# Substitutions in a nanobody against a DUF6973 domain-containing protein from *Bacillus*

Target, a DUF6973 domain-containing protein, numbered along the chain shown: MNMAKAYYPSSTHNGKGDAFRHSYWNALMCKSIGCSNAKIVADNHERYNPGPQKEHDMDYYNNQKGRDMYQWRVHNGWSVSPQAMADNLRQDIRNGLLKYISYQYDSNGSLWWTNQ

Starting design, a nanobody, also numbered sequentially: EVQLQESGGGLVQAGGSLRLSCAASGRTFSTSAMGWFRQAPGKEREFVAEIILKNGRTYYADSVKGRFTISRDNAKNTVYLQMNSLKPEDTAVYYCAAFDYDYPLYLYWGQGTQVTVSS

Co-folded model of the target and the binder:
């Protein structure tokens, strides 16, 4: 089962599940190819994906947060196993450190912190 | 799971050309992009080129822009890297990569193919 779907089963497109997916993808890429290459790949994907600018802003932000979390764990000598990083990002989302788009009060959507 | 097999590497003189191929097999239907990285001895693996499968857009590292071209053949699940005007600095093991958003492991690697450019 997809980790984002398992952790955030009621999340929709641009929701907290997408925040997890984007940040986690970037953390895994940092582990595999280094964060400089991870940024290149992630930015390539965002630059030409269709969608509103607020969705791109959200995705750029969450992508960077995943890379930042990876680098912080390495700096502190903490595990960078896939599960340890997923657990860290779930906590980051609970603490409002990532962004998502809510349509609850605006049919065009608005940016929210993940603890809102 | 996606499996990738590179081919087309070899020895070539500076100024020459090579064409690398990467055949993808397995569960390729969810792959978002494919690309090439390279690793010279004693160096980190570096980005070379990428093609986004959804829209066909391509990206290149500055060091290869204008000399290398990435392309694909959707009918064969294959991507190509045409390498022209080769330089000794292009000597490396070239790895094909595939990106898949929907799995916990978003990046698959091939085994690599050696490219050696003699002066």
């Amino acid at each position: 089962m997809n980790m984002a779907k398992a952790y955030y089963p009621s999340s929709t497109h641009n929701g907290k599940g997408d925040a997890f997916r984007h940040s986690y993808w970037n953390a895994l890429m940092c582990k595999s190819i280094g964060c400089s290459n991870a940024k290149i790949v992630a930015d390539n994907h965002e630059r030409y994906n269709p969608g509103p600018q607020k969705e791109h802003d959200m995705d750029y932000y969450n992508n960077q947060k995943g890379r930042d979390m990876y680098q912080w764990r390495v700096h502190n000598g903490w595990s960078v196993s896939p599960q340890a990083m997923a657990d860290n990002l779930r906590q980051d989302i609970r603490n409002g450190l990532l962004k998502y788009i809510s349509y609850q009060y605006d049919s065009n959507g608005s940016l929210w912190w993940t603890n809102q | 799971e996606v499996q990738l097999q590179e081919s087309g590497g070899g020895l070539v003189q500076a100024g020459g050309s090579l064409r690398l191929s990467c055949a993808a097999s397995g569960r390729t239907f969810s792959t978002s992009a494919m690309g090439w990285f390279r690793q010279a001895p004693g160096k980190e693996r570096e980005f070379v080129a990428e093609i986004i499968l959804k829209n066909g857009r391509t990206y290149y590292a500055d060091s290869v822009k204008g000399r290398f071209t990435i392309s694909r053949d959707n009918a064969k699940n294959t991507v190509y890297l045409q390498m022209n005007s080769l330089k000794p600095e292009d000597t490396a093991v070239y790895y094909c990569a595939a990106f898949d958003y929907d799995y916990p492991l978003y990046l698959y690697w091939g085994q690599g193919t050696q490219v050696t450019v003699s002066s």

The structures are computed models, and each change in binding is read from how a structure prediction model scores that variant's interface, so nothing here has been measured.

## Tyr59 and its CDR2 and CDR3 neighbours

Trial 1, Tyr59Leu with Asp102His: a worse binder, by prediction. In the starting design, which is also the first working design, Tyr59 sits in CDR2. Its side chain hydrogen-bonds to the backbone of the target's Asn44 and packs against Asn44 and Tyr48. Asp102, in CDR3, has no steady contact. In the variant neither new residue is placed with confidence. Leucine is greasy but has neither an aromatic ring nor a hydrogen-bonding group, which may be part of the problem. The working design stays as it was.

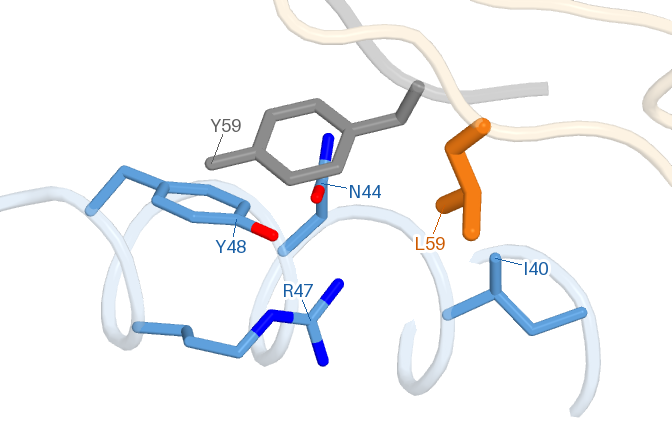
Close-up of Tyr59Leu, with the old side chain in gray, the new one in orange and target residues Ile40, Asn44, Arg47 and Tyr48 in blue. Dashes in these pictures mark polar contacts in a single prediction; only those that persist from model to model count as bonds in the text.

Trial 2, Glu50Ser with Tyr59Val. Predicted change in binding: a decrease. Both positions are in CDR2, and both touch the target's Asn44 in the working design: Glu50 through a hydrogen bond, Tyr59 through the contacts described above. The model gives no reliable placement for Ser50 or Val59. Both replacements are smaller, so lost reach is a reasonable guess, but the pair can't be split here. Neither is kept.

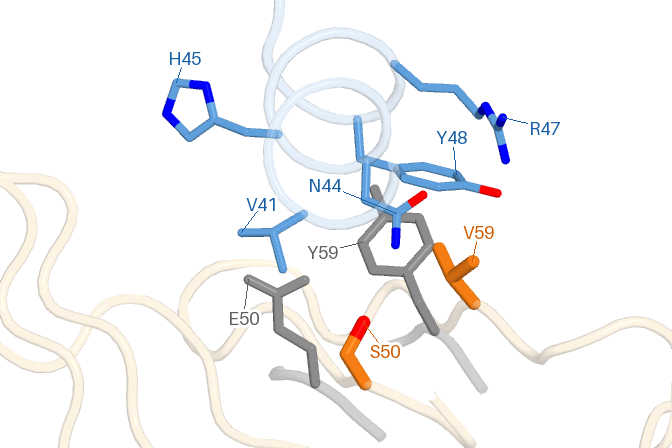
Close-up of Tyr59Val and Glu50Ser, with target residues Val41, Asn44, His45, Arg47 and Tyr48.

Trial 3: introducing Tyr59Gln and Tyr106Lys into the binder is expected to lower its affinity for the target. Gln59 can still hydrogen-bond, but it has no aromatic ring to set against Asn44 and Tyr48. Tyr106, in CDR3, has no steady target contact at this stage, and the variant's model is too uncertain to say where Lys106 goes. Losing the ring at 59 is one possible reason, though Lys106 may share the blame. The working design is unchanged.

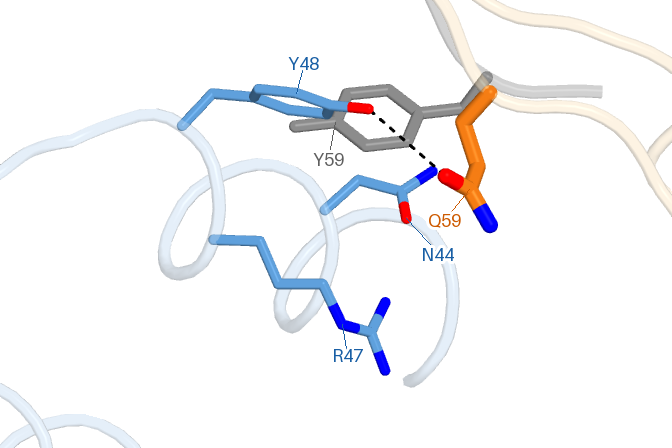
Close-up of Tyr59Gln, with target residues Asn44, Arg47 and Tyr48.

Trial 4, Arg57Gln with Asp102Glu: no real change in predicted binding. Arg57 is a CDR2 residue that packs on the target's Tyr48, and Gln57 gives up that contact. Position 102 has no steady contact as either aspartate or glutamate, and both carry a negative charge. The inference is that the Arg57 contact is worth little, unless the two substitutions happen to offset each other. Neither is carried forward.

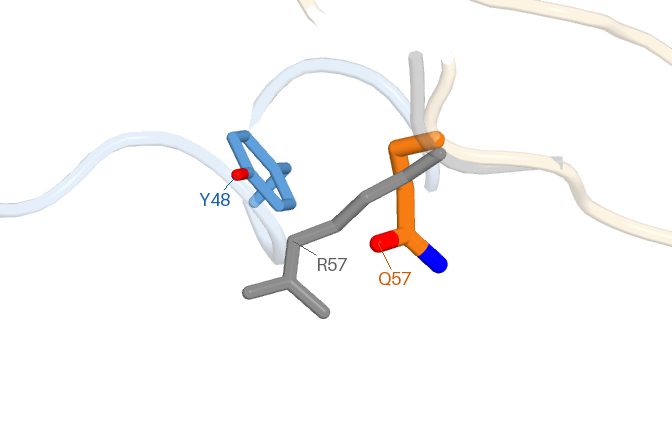
Close-up of Arg57Gln, with target residue Tyr48.

Trial 5, Ala33Trp with Tyr59Leu. Predicted change in binding: a decrease. Ala33 is in CDR1 and makes no steady contact, while Tyr59 has its usual hydrogen bond and packing at Asn44 and Tyr48. Neither Trp33 nor Leu59 gets a dependable position in the model. Tryptophan is far bulkier than alanine and could crowd its surroundings, but Leu59 is present too, so the result doesn't say which one matters. The working design stands.

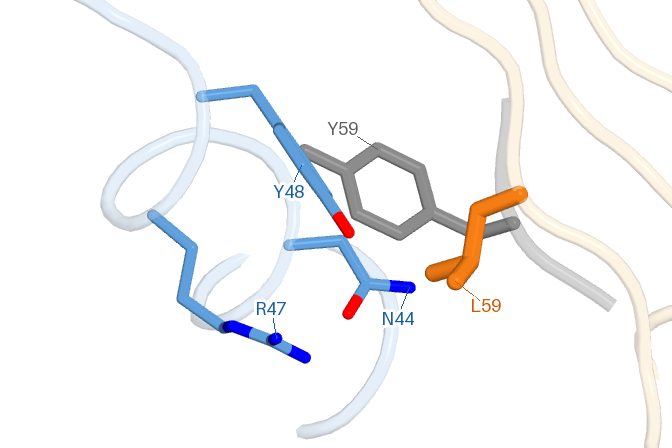
Close-up of Tyr59Leu as modelled alongside Ala33Trp, with target residues Asn44, Arg47 and Tyr48.

Trial 6: introducing Tyr59Leu and Tyr106Ser into the binder is predicted to lower its affinity for the target. Leu59 again stands in for the tyrosine at Asn44 and Tyr48, and Ser106 replaces a CDR3 tyrosine that has no steady contact in this pose. The model is unsure of both. As before, leucine can't supply tyrosine's mix of ring and polar group, but the effect of Ser106 remains unseparated. Neither substitution is kept.

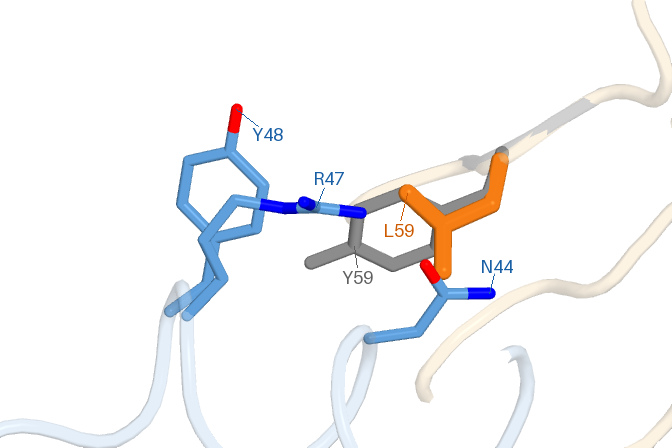
Close-up of Tyr59Leu, the variant laid onto the earlier design's pose, with target residues Asn44, Arg47 and Tyr48.

## The tip of CDR3

Trial 7, Pro104Lys: a much better binder, by prediction. Pro104 is in CDR3 and only grazes the target's Tyr24 and Leu28. Lys104 packs on Trp25 and makes a hydrogen bond to it through its own backbone. The whole pose also shifts. Phe47 and Tyr106 now pack on Val41 and Phe99 on His45, while Tyr101 loses its packing on Trp25 and His45. A long lysine side chain can cover more of an aromatic surface than a compact proline, which probably helps, though the shift makes it hard to say how much. Pro104Lys joins the working design.

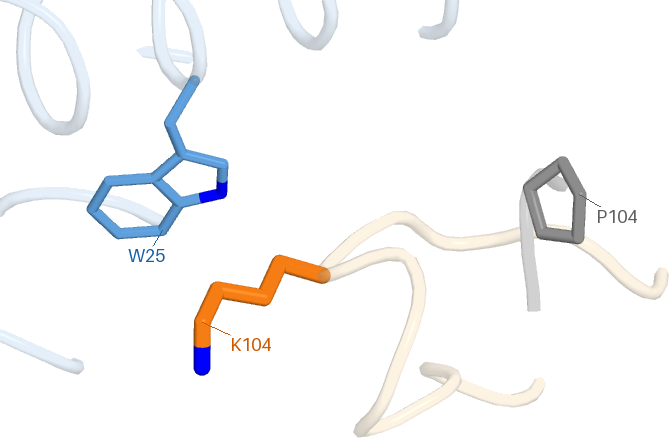
Close-up of Pro104Lys, the old binder laid onto the new pose, with target residue Trp25.

## CDR2 near Tyr48, CDR3 near Val41 and His45

Trial 8, Asn55Val with Tyr101Lys. Predicted change in binding: an increase. Asn55, in CDR2, packs on the target's Tyr48, whereas Val55 merely brushes it. Position 101, in CDR3, has no steady contact as tyrosine or as lysine. On contacts alone this looks like a small loss, so they don't explain the gain, and nothing here shows which substitution is responsible. Both are carried forward.

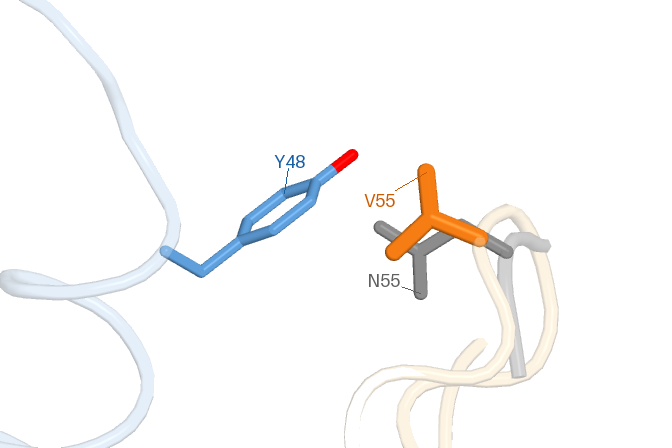
Close-up of Asn55Val, with target residue Tyr48.

Trial 9: introducing Phe99Tyr into the binder is predicted to lower its affinity for the target by a large margin. Phe99, in CDR3, packs on the target's His45. Tyr99 packs on His45 and on Val41 as well, so the contact list actually grows. The only chemical difference is an added hydroxyl, and a polar group may be poorly suited to a spot beside nonpolar Val41. That is a guess, since the contacts themselves don't show a penalty. Phe99 stays.

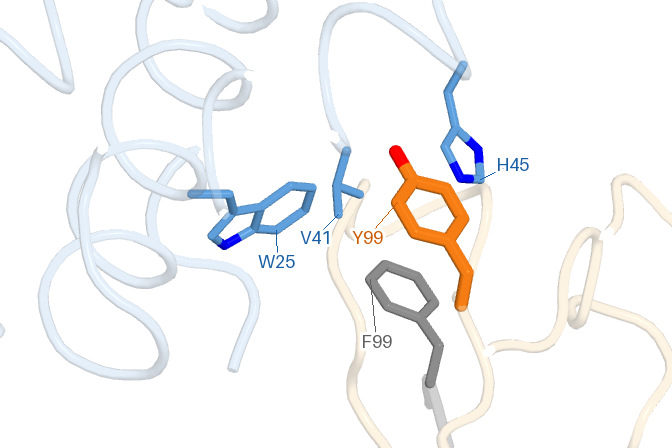
Close-up of Phe99Tyr, with target residues Trp25, Val41 and His45.

Trial 10, Tyr106Lys: a much worse binder, by prediction. Since the pose shift, Tyr106 packs on the target's Val41, and this time it is replaced on its own. Lys106 isn't confidently placed. A charged side chain is a poor match for a nonpolar valine, which is the likeliest reading. The working design keeps Tyr106.

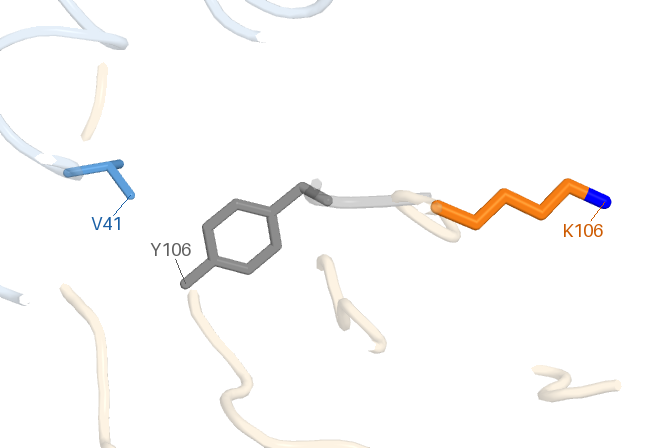
Close-up of Tyr106Lys, the variant laid onto the earlier design's pose, with target residue Val41.

## Arg57, Tyr103 and the residues beside them

Trial 11, Arg57Ile with Asp102Ser. Predicted change in binding: essentially none. In the current working design Arg57 hardly reaches Tyr48, and Ile57 does no better. Position 102 remains without steady contact. Tyr59 picks up a side-chain hydrogen bond to the backbone of the target's Tyr48, with no visible benefit overall. Swapping one marginal contact for another would fit a flat result. Neither substitution is adopted.

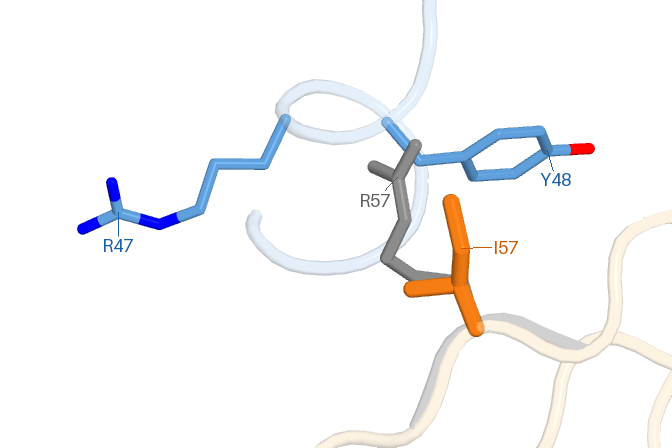
Close-up of Arg57Ile, with target residues Arg47 and Tyr48.

Trial 12: introducing Tyr103Arg into the binder is expected to leave its affinity for the target about where it was. Tyr103 is a CDR3 residue with no steady contact, and Arg103 has none either. Even a switch from an aromatic to a positively charged side chain makes little difference, presumably because the position isn't engaged with the target. Tyr103 is retained.

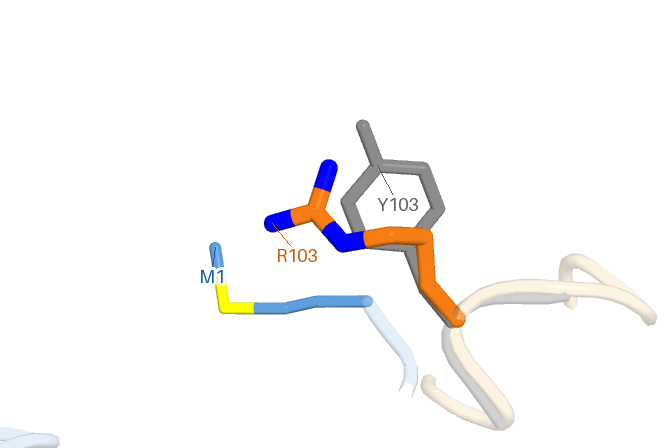
Close-up of Tyr103Arg, with target residue Met1.

Trial 13, Glu50Arg with Tyr103Ile: a much worse binder, by prediction. Glu50 now hydrogen-bonds to both Asn44 and His45 of the target. Arginine reverses the charge at that spot, and the model can't settle on a position for it or for Ile103. The charge reversal is the more natural suspect because Tyr103 touches nothing steadily, but the two came together. The working design is unchanged.

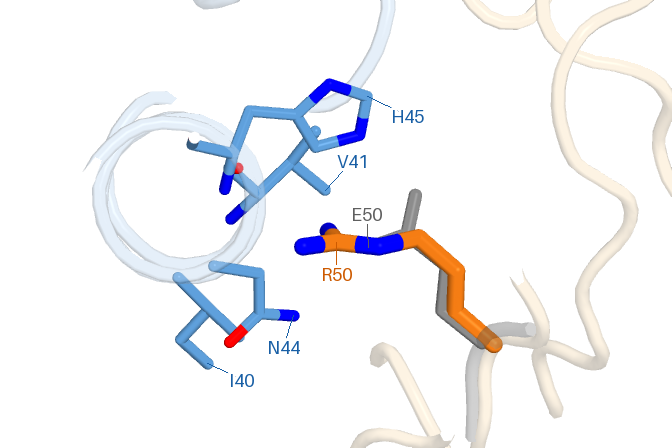
Close-up of Glu50Arg, the variant laid onto the earlier design's pose, with target residues Ile40, Val41, Asn44 and His45.

Trial 14, Tyr59Phe with Tyr103Asp. Predicted change in binding: a large decrease. Phe59 keeps the packing on Asn44 and Arg47 but, lacking the hydroxyl, loses the hydrogen bond to Asn44's backbone. Asp103 gains a hydrogen bond to the target's Asn2 and packs on it. The pose shifts too: Phe47 and Tyr106 lose Val41, and Leu105 trades Met29 for Trp25. The new Asn2 contact evidently doesn't make up for the rest, and the cause can't be pinned on one substitution. Neither is kept.

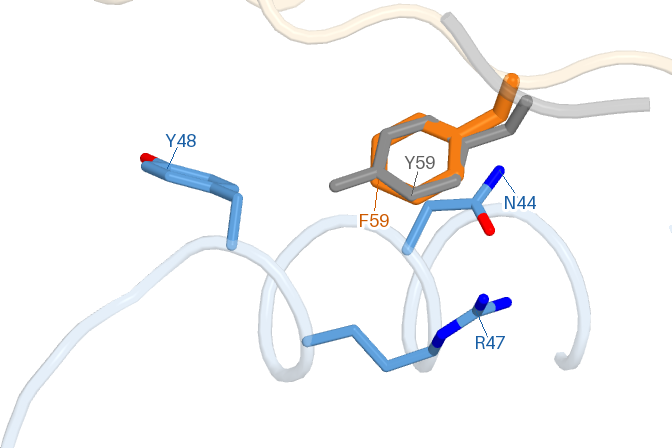
Close-up of Tyr59Phe, with target residues Asn44, Arg47 and Tyr48.

## The CDR2 turn and its flanks

Trial 15: introducing Val55Gly and Gly56Asp into the binder is predicted to raise its affinity for the target. Neither Gly55 nor Asp56 makes steady contact, but their neighbours change. Lys54 now hydrogen-bonds to Tyr48 through its backbone, and Tyr59 packs on Tyr48 while giving up its hydrogen bond to Asn44's backbone. Glycine is small and flexible, so it may let the loop settle more closely on Tyr48, though Asp56 could contribute as well. Both enter the working design.

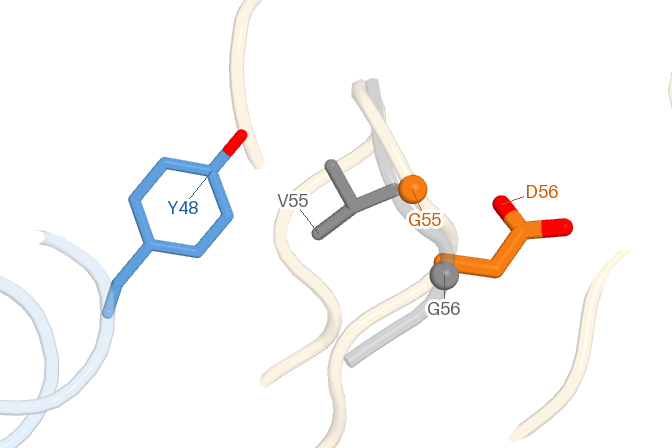
Close-up of Val55Gly and Gly56Asp, with target residue Tyr48.

Trial 16, Glu50Ser: a much worse binder, by prediction. This is the serine from trial 2 without a partner. Glu50 hydrogen-bonds to Asn44 and His45, and Ser50 has no confident placement. Serine is shorter and uncharged, so it probably can't replace what glutamate does here. Glu50 stays.

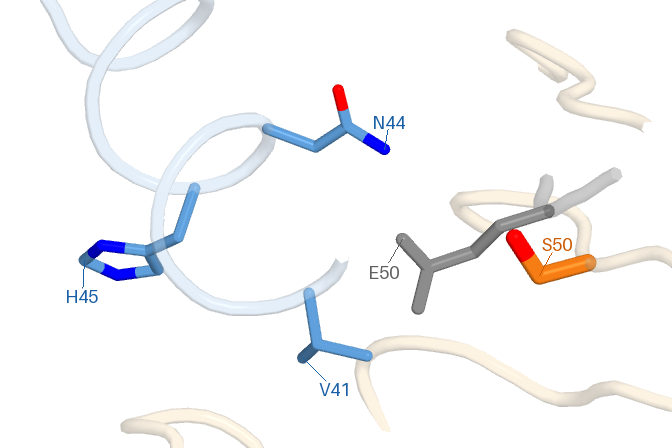
Close-up of Glu50Ser, with target residues Val41, Asn44 and His45.

Trial 17, Arg57Ile with Tyr59Leu. Predicted change in binding: a large decrease. Ile57 still packs on Tyr48, as Arg57 did. Leu59 holds on to Asn44 and Tyr48 but drops Arg47. Elsewhere, Arg45 loses its side-chain hydrogen bond to the backbone of Ser32, and Lys54 loses its backbone one to Tyr48, while Phe99 gains packing on Trp25. Since Arg57Ile was part of a neutral pair in trial 11, Leu59 is the likelier culprit, with its missing ring a plausible reason. The working design is unchanged.

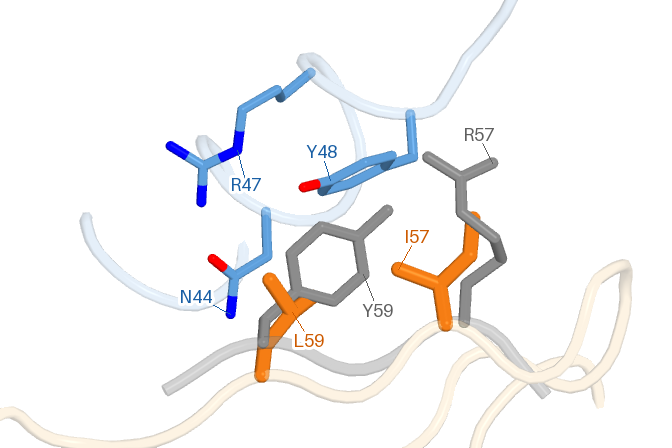
Close-up of Tyr59Leu and Arg57Ile, with target residues Asn44, Arg47 and Tyr48.

Trial 18: introducing Gly55Asn and Lys104Gly into the binder is predicted to lower its affinity for the target considerably. Gly104 keeps the backbone hydrogen bond to Trp25 but has no side chain to pack there. Asn55 makes no steady contact. Lys54 loses its backbone hydrogen bond to Tyr48, Phe47 loses Val41 and Tyr59 loses Arg47, though Tyr59 regains its bond to Asn44's backbone. The missing lysine side chain is a reasonable explanation, but Asn55 may also have disturbed the CDR2 turn. Neither is kept.

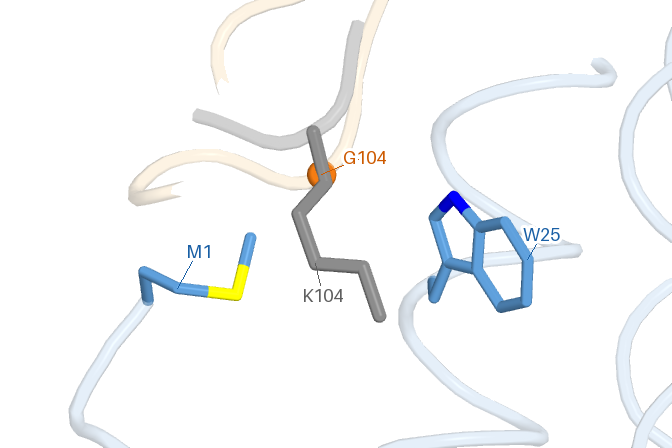
Close-up of Lys104Gly, with target residues Met1 and Trp25.

Trial 19, Lys104Pro with Leu105Pro: a much worse binder, by prediction. Pro104 packs on Tyr24 instead of Trp25, and Pro105 just skims Trp25 and Leu28, where Leu105 packed on Leu28 and Met29. The pose shifts, costing Arg45 its bond to Ser32 and Phe47 and Tyr106 their packing on Val41. Phe99 gains Val41 and Trp109 a hydrogen bond to Ser32. Prolines are rigid and may force the loop out of shape, though the two aren't separated. The working design stands.

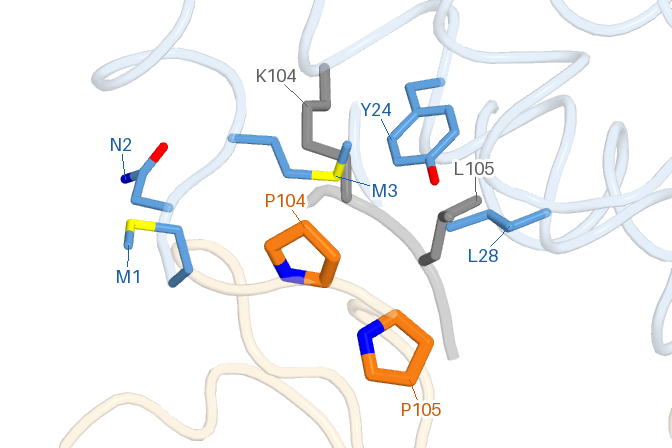
Close-up of Lys104Pro and Leu105Pro, the old binder laid onto the new pose, with target residues Met1, Asn2, Met3, Tyr24 and Leu28.

## The complete interface

The best design overall is the one from trial 15. It differs from the start by Asn55Gly, Gly56Asp, Tyr101Lys and Pro104Lys, and is predicted to bind far better than the start.

Final design: EVQLQESGGGLVQAGGSLRLSCAASGRTFSTSAMGWFRQAPGKEREFVAEIILKGDRTYYADSVKGRFTISRDNAKNTVYLQMNSLKPEDTAVYYCAAFDKDYKLYLYWGQGTQVTVSS

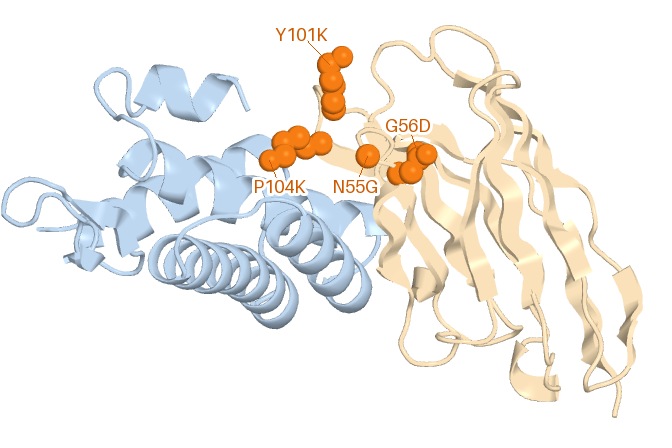
The whole final complex, with the target in pale blue, the binder in pale orange and the side chains that differ from the start as orange spheres.

## What this target wants from a binder

The predictions favor a mostly nonpolar and aromatic surface with a few well-placed polar contacts. In the framework, Phe37, Phe47 and Trp109 pack along the target's Ile33, Asn37, Ile40 and Val41, while Arg45 hydrogen-bonds to Ser32 and Asn37. None of these was substituted, so their importance is inferred from contacts only.

In CDR2, position 50 wants glutamate, facing Asn44 and His45: serine alone is predicted to be much worse, and arginine also fares badly in a pair. Position 59 favors tyrosine. Leucine, valine, glutamine and phenylalanine all come out worse, though always with a partner. Its packing seems to matter more than its hydrogen bond to Asn44, which the final design lacks. Position 57 looks tolerant. Glycine at 55 with aspartate at 56 suits the turn by Tyr48, but only as a tested pair.

In CDR3, position 104 wants lysine against Trp25. Gaining it alone is a large predicted improvement, and both variants that remove it do much worse, each with a second change. Position 99 wants phenylalanine, not tyrosine, and position 106 wants an aromatic side chain near Val41 rather than a charged one. Leu105 is best left alone, since its one replacement, proline, was part of a poor pair. Position 103 accepts arginine without a predicted cost, so it offers some freedom.

The things to avoid are losing the acid at 50, putting a charge at 106, and placing prolines at the CDR3 tip. It also pays not to judge by contact count: Phe99Tyr adds a contact and is predicted to be much worse, while trial 8 weakens one and is predicted to be better.